# Substitutions in a minibinder against a cytosolic protein

The target was a cytosolic protein, or possibly one domain of it.

Target sequence: MSHHKHRRSIVNRLARIEGHVRSIKEMAQQDRDCGDLLIQIAAVRKALDNTGKLILRDHLEGCVVEAIRSGNQEKVLGDLKDALDKFIR

Starting binder: KLTFAEALSESLSAVKSFSEFYEETFGKEDEDEDLYKAESEEEKEKSREFWAVGKQLVNYLLSVPKQAQ

In silico complex, binder last:
Amino acid sequence: MSHHKHRRSIVNRLARIEGHVRSIKEMAQQDRDCGDLLIQIAAVRKALDNTGKLILRDHLEGCVVEAIRSGNQEKVLGDLKDALDKFIR
Amino acid sequence: KLTFAEALSESLSAVKSFSEFYEETFGKEDEDEDLYKAESEEEKEKSREFWAVGKQLVNYLLSVPKQAQ
Repeated sequence: MSHHKHRRSIVNRLARIEGHVRSIKEMAQQDRDCGDLLIQIAAVRKALDNTGKLILRDHLEGCVVEAIRSGNQEKVLGDLKDALDKFIR
Repeated sequence: KLTFAEALSESLSAVKSFSEFYEETFGKEDEDEDLYKAESEEEKEKSREFWAVGKQLVNYLLSVPKQAQ
């Protein structure tokens, strides 16, 4: 199924981000400069944002078909709207 | 006033356009090398536009009439 291909890419991106966050933790444990830490944190935020764009792009077609076909658009799309509102401040 | 078939067609067309916007703006291939790409000011504006259009699309889809009452 097509969503399995994109799921693997999303998992790979998150695994790279996980390793990056672990490195930031080690930098903080080593008492690294605050500016260096913030630069790395900004990079992680960007990587998560890019991953989120992929998730949204890949998910919407399935959501539209299900919401319209089932008449359950308020739950499916409402949950997505709430997630987007929290993600995009 | 849209029929169910027309609402479905418009909704799927809007989602396809959003997917094309993603590919035109961020690239056709989802290679991991783009994960940490630095953004120019133009790219930051396009990223904000992507999210704004995405929210507007979800709000539009929520407004599509329900098939059943």

All structures and binding effects described here were predicted by computation, not measured in a laboratory.

## The faces of the binder's long helices

The first variant combined V15K and Y22T in the binder's first helix. Val15 had rested against target Leu60, Glu61 and Val64, and Tyr22 against target Lys53 and Arg57. The predicted change in binding was a decrease, so the starting design remained the running best. The variant could not be placed reliably on the target. A charge on a largely nonpolar patch and the loss of a broad ring could each have contributed.

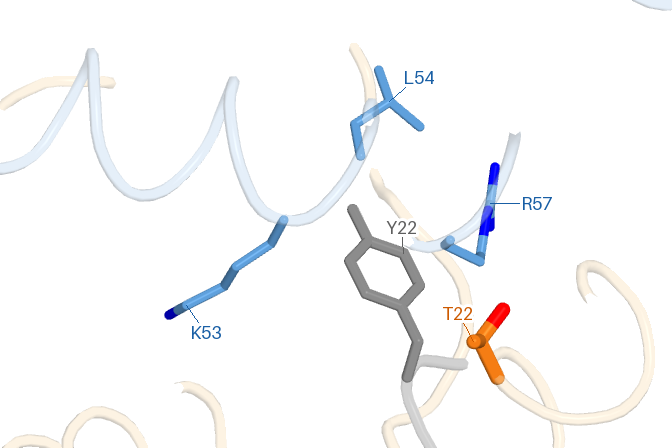
Y22T laid onto the earlier pose near target Lys53, Leu54 and Arg57, with the old side chain gray, the new one orange and target residues blue. Throughout, dashed lines are the polar contacts of just the one model drawn; a bond that most other predictions lack is treated as absent in the text.

L12F and L62F came next. Binder Leu12 had only grazed target Val64, while Leu62, in the third helix, lay against target Leu77 and Lys81. Following these substitutions, the binder was expected to bind less tightly. Its position was uncertain, and one or both rings may have been too bulky.

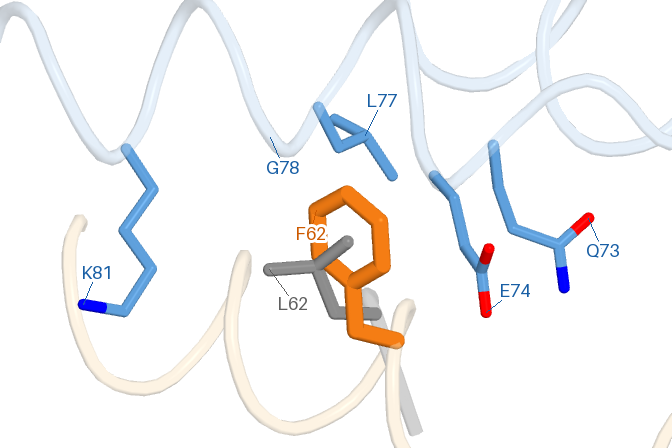
L62F laid onto the earlier pose near target Glu74, Leu77 and Lys81.

S11Y replaced a first-helix serine that brushed target Val64, and K37Y a loop lysine whose backbone hydrogen-bonded to target Lys46. With the running best as the baseline, the pair lowered predicted affinity. No dependable complex emerged. Tyrosine might have crowded the space that serine occupied, but the two effects were not separated.

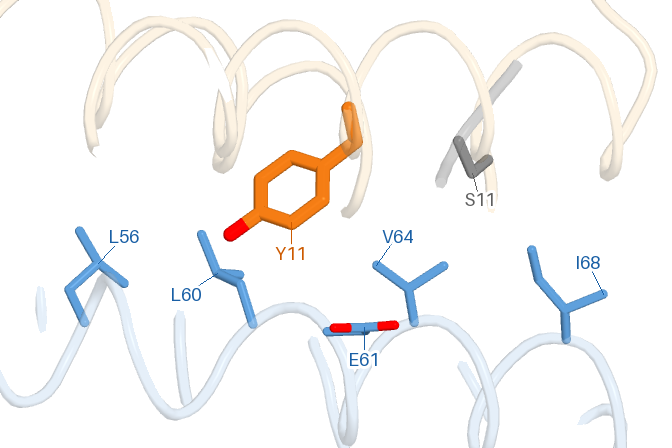
S11Y laid onto the earlier pose near target Leu60, Val64 and Ile68.

## The binder's loop and its flanking helices

L35D changed a loop leucine that nestled against target Arg13, Arg16, Ile17 and Ala47 and made a backbone hydrogen bond to target Asn50. Introduced into the running best, it produced a loss in modelled binding. The pose became unreliable. Despite the nearby arginines, the site probably needed nonpolar bulk more than a negative charge.

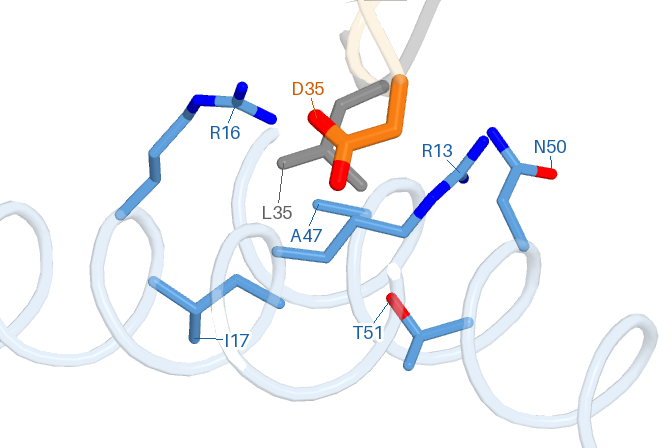
L35D with target Arg13, Arg16, Ile17 and Ala47.

Y36F removed the hydroxyl from the neighboring binder tyrosine, which had hydrogen-bonded to target His20 and touched His20, Ala43 and Ala47. The variant's predicted affinity came out far ahead, and it became the running best. Phe36 kept the nonpolar contacts and added target Ile17, while binder Leu35 gave up that residue and its bond to target Asn50. The ring may have settled better into this mostly hydrophobic site without a polar group to accommodate.

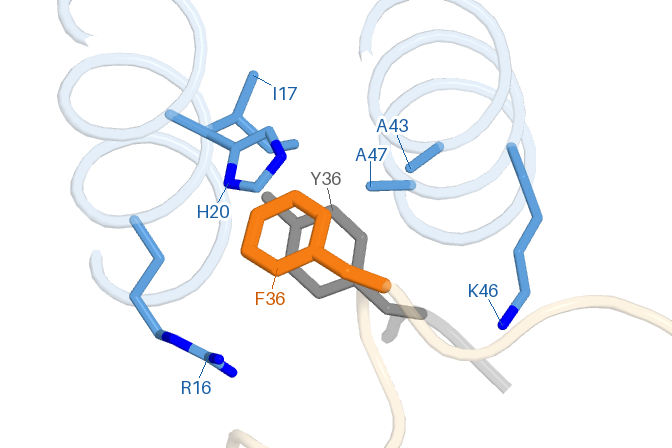
Y36F with target Ile17, His20, Ala43 and Ala47.

F36T then took that ring away from target Ile17, His20, Ala43 and Ala47. It came with N59Q, at a third-helix position that skimmed target Lys81. Computed binding decreased. Gln59 made fuller contact with target Lys81, but Thr36 only brushed target Gln40. The vacated hydrophobic site was the likelier cause.

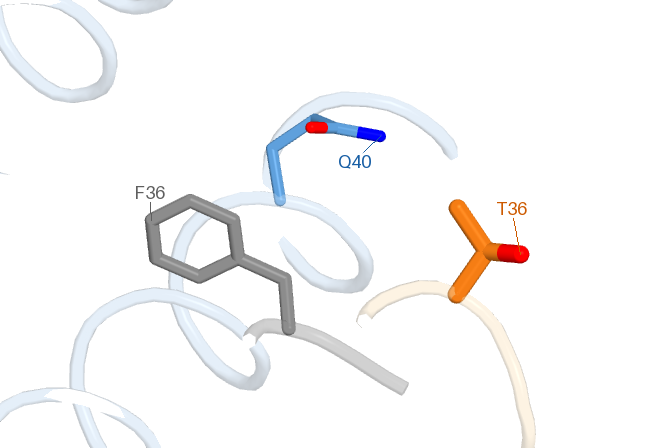
F36T near target Gln40, with the old binder laid onto the new pose.

A7S altered a first-helix alanine that had no lasting contact with the target. After this substitution, the binder was predicted to bind less tightly. Ser7 made no steady contact either. Elsewhere, binder Lys66 gained a salt bridge to target Glu74, and binder Phe36 lost touch with target His20. Serine's weaker preference for helices may have mattered, but the local contacts offered no explanation.

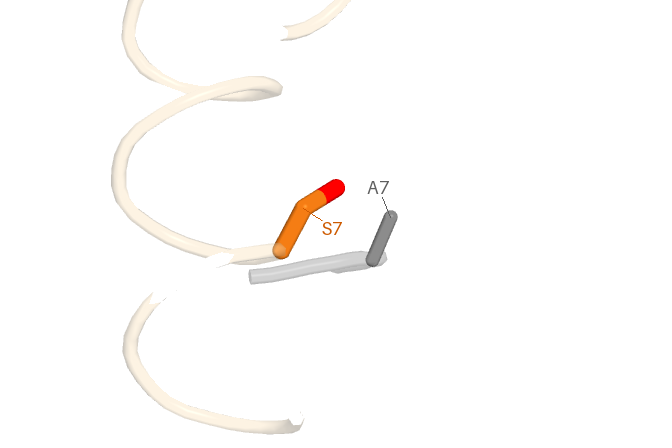
A7S, with no target residue close enough to be drawn.

D30E lengthened a second-helix residue that stood clear of the target, while F36N replaced the ring lying against target Ile17, His20, Ala43 and Ala47. Relative to the running best, the pair sharply lowered predicted affinity. Glu30 just reached target Arg13, and Asn36 held no steady contact. A small polar amide was probably a poor substitute for the ring, although it was not tested alone.

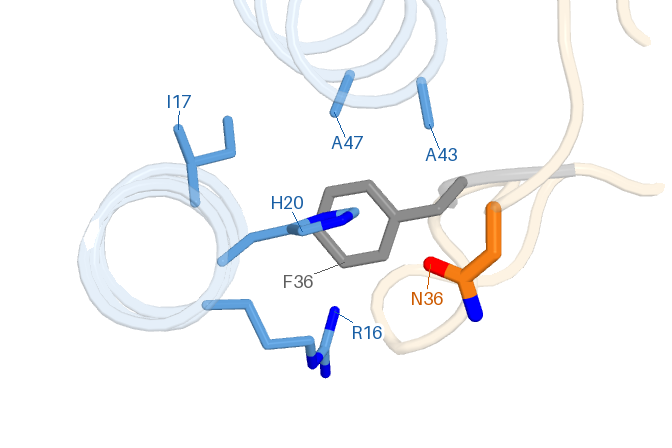
F36N with target Ile17, His20, Ala43 and Ala47.

## The central leucine patch and its margins

F18V shortened a first-helix side chain that covered target Leu56 and Leu60. Its partner, G54P, changed a third-helix glycine lightly touching target Leu56 and Leu84. Together they produced a large loss in modelled binding. No trustworthy pose remained. Valine would cover less of the leucines and proline could disrupt the helix, so either might have been responsible.

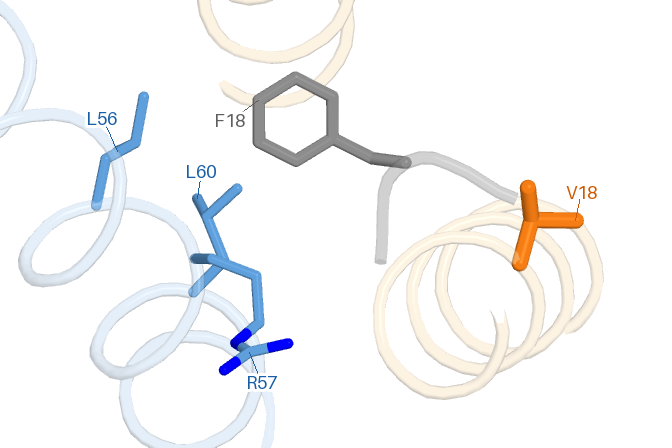
F18V laid onto the earlier pose near target Leu56, Arg57 and Leu60.

L61E changed a third-helix leucine seated against target Val64 and Leu77. This variant's computed affinity fell far behind that of the running best. Its placement was unresolved, most likely because a carboxylate is costly to bury between hydrophobic side chains.

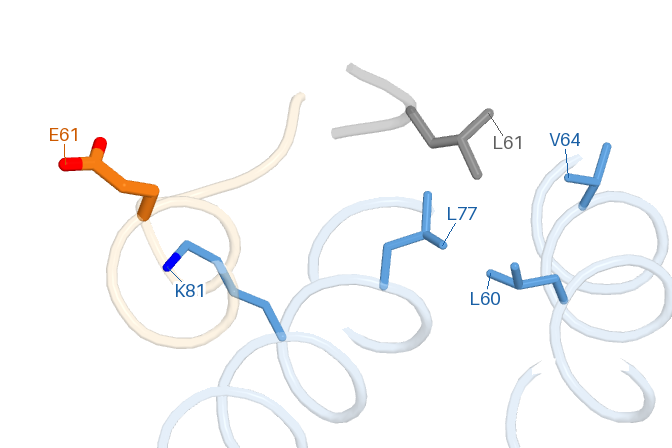
L61E laid onto the earlier pose near target Leu60, Val64, Leu77 and Lys81.

F26E and F36A replaced two binder rings. Phe26, in the first helix, had leaned on target Lys53, and Phe36 on target Ile17, His20, Ala43 and Ala47. The predicted change in binding was a large decrease. The model found no reliable arrangement. Both substitutions removed nonpolar surface, and any attraction between Glu26 and target Lys53 apparently did not compensate.

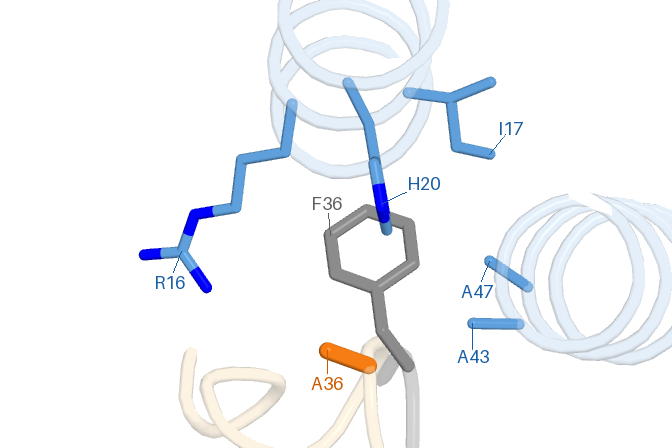
F36A with target Ile17, His20, Ala43 and Ala47.

L12E was paired with D30E. Binder Leu12 had marginal contact with target Val64, and Asp30 had no steady partner. With these substitutions, the binder was expected to bind more tightly, and the variant became the running best. Glu12 lay against target Val65, Glu30 stayed free, and binder Leu61 gained contact with target Ile68. An acid may have suited position 12 because target Arg69 was nearby, though neither substitution was isolated. The result also pointed to F36N as the main problem in the earlier D30E variant.

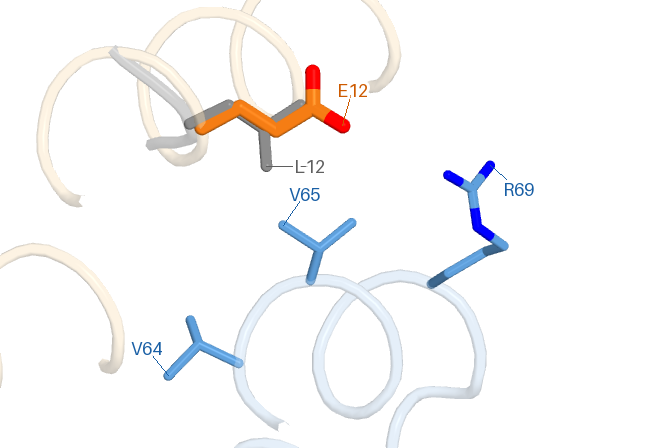
L12E with target Val64, Val65 and Arg69.

V15I enlarged a binder valine that now touched target Leu60 and Val64. P65A replaced a third-helix proline at the fringe of target Gln73. Against the running best, the pair raised predicted affinity and was carried forward. Ile15 met target Leu60 and Val65, and Ala65 settled against target Gln73. Binder Ser11 gained target Ile68 and binder Phe50 gained target Leu56, while binder Phe4, Glu12 and Leu61 lost contact with target Ile68, Val65 and Val64, respectively. Fuller hydrophobic packing, a more regular helix or both could have explained the gain.

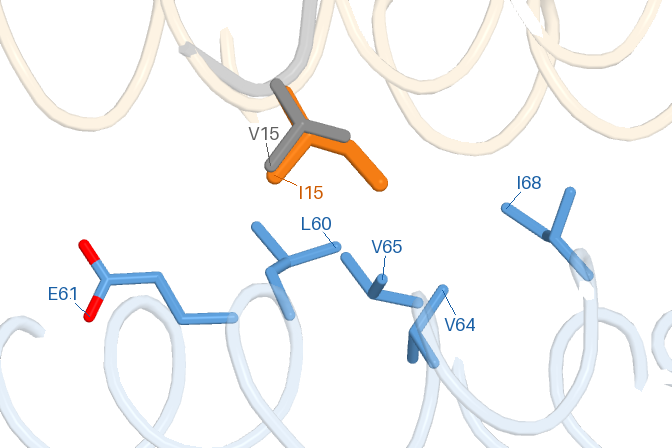
V15I with target Leu60, Val64 and Val65.

## The binder's loop and N-terminus

D32E and F36N were tried together. Binder Asp32, in the second helix, had made a backbone hydrogen bond to target Arg16. Phe36 by now touched target Arg16, Ile17, His20, Ala43, Val44 and Ala47. Introduced into the running best, the pair produced a loss in predicted binding. Glu32 had no steady contact, and Asn36 hydrogen-bonded to target Gln40. Binder Leu35 shifted to target His20, losing Arg13, Ala47 and its backbone bond to Lys46, while binder Glu43 formed a salt bridge with that lysine. The new polar contacts apparently did not make up for the displaced loop.

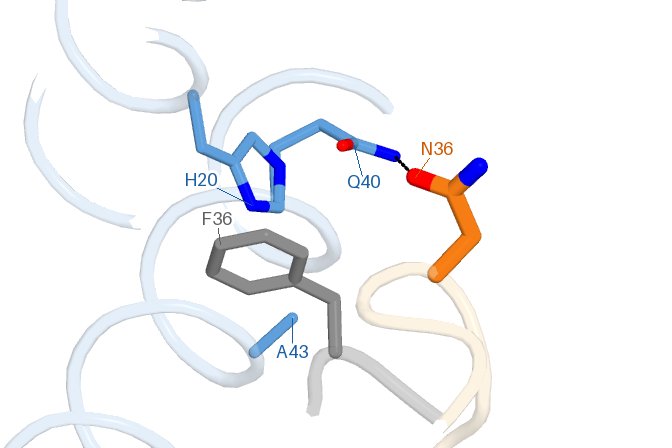
F36N near target His20, Gln40 and Ala43, with the old binder laid onto the new pose.

F4K changed a first-helix ring that grazed target Ile68 and Arg69, and A38P a loop alanine with no steady partner. The variant's modelled affinity came out about even, and the running best was kept. Lys4 had no lasting contact, Pro38 brushed target Lys46, and binder Leu35 lost its backbone bond to that lysine. Both positions seemed peripheral, although opposing effects could have cancelled.

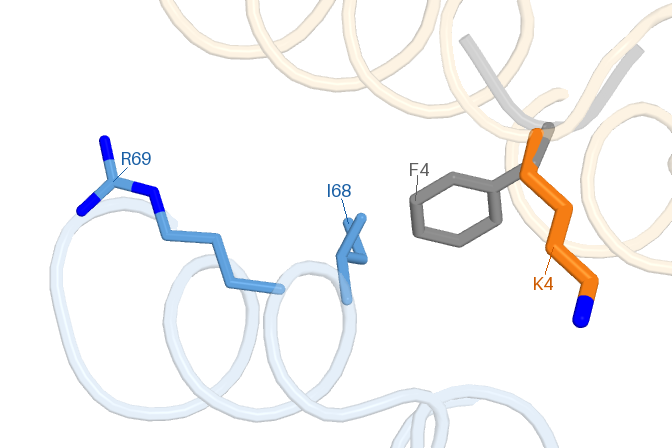
F4K with target Ile68 and Arg69.

F36M put a flexible nonpolar chain in place of the ring held among target Arg16, Ile17, His20, Ala43, Val44 and Ala47. Predicted binding decreased. Met36 only skimmed target Ile39 and Gln40, and binder Leu35 again lost target Arg13, Ala47 and its bond to Lys46. This single substitution suggested that hydrophobicity alone was insufficient, and that the flat, rigid ring helped seat the whole loop.

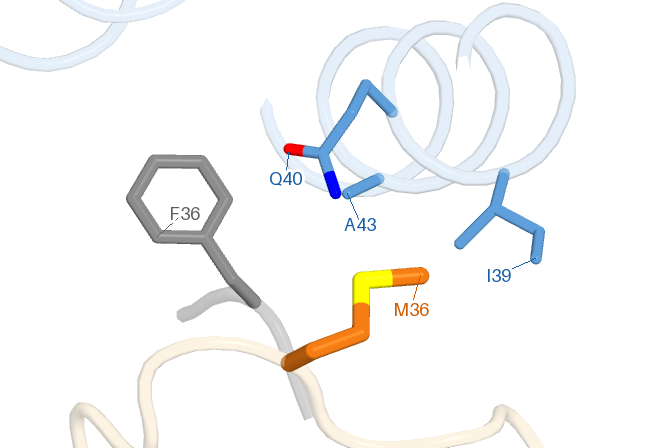
F36M near target Ile39, Gln40 and Ala43, with the old binder laid onto the new pose.

K1H changed the binder's first residue, which had no steady target contact, and E39M a loop glutamate lying against target Lys46. Following these substitutions, the binder was expected to bind far less tightly. Its pose could not be established. Losing an acid beside the lysine was a plausible cause, but the contacts did not account for so large a drop.

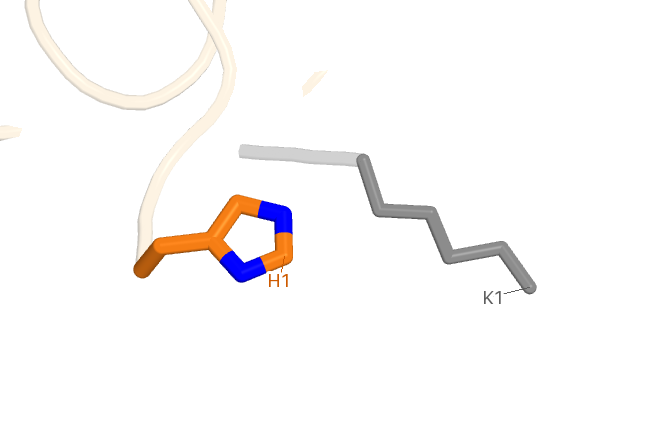
K1H laid onto the earlier pose, with no target residue close enough to be drawn.

## The whole interface

The best design overall carried L12E, V15I, D30E, Y36F and P65A. It was predicted to bind far better than the starting design, with a confidently modelled interface.

Final binder: KLTFAEALSESESAIKSFSEFYEETFGKEEEDEDLFKAESEEEKEKSREFWAVGKQLVNYLLSVAKQAQ

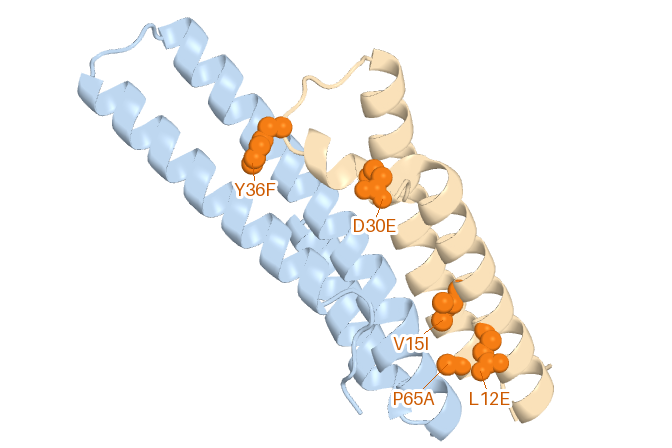
The final complex, with the target pale blue, the binder pale orange and side chains that differ from the start shown as orange spheres.

The predictions favored a hydrophobic anchor in the binder's loop. Leu35 lay against target Arg13, Arg16 and Ala47, and Phe36 filled the site around target Ile17, His20, Ala43 and Val44. Phenylalanine was preferred to both tyrosine and methionine, and every variant with a small or polar replacement for it fared worse.

Along the helices, the models favored nonpolar side chains at binder Ile15, Phe18, Leu61 and Leu62, facing target Leu56, Leu60, Val65 and Leu77. Binder Trp51, never varied, spanned target Asp49, Leu56, Leu84, Phe87 and Ile88, while binder Tyr22, Phe26 and Phe50 flanked target Lys53. Complementary charges lined the margins, pairing binder Glu12, Glu23 and Lys55 with target Arg69, Arg57 and Asp85, respectively.

The predictions argued most clearly against acids at binder positions 35 and 61 and against giving up the ring at 36. On the weaker evidence of paired substitutions, they also disfavored shrinking the helical aromatics, adding rings at 11, 12 or 62, placing proline in the third helix and removing the acid beside target Lys46.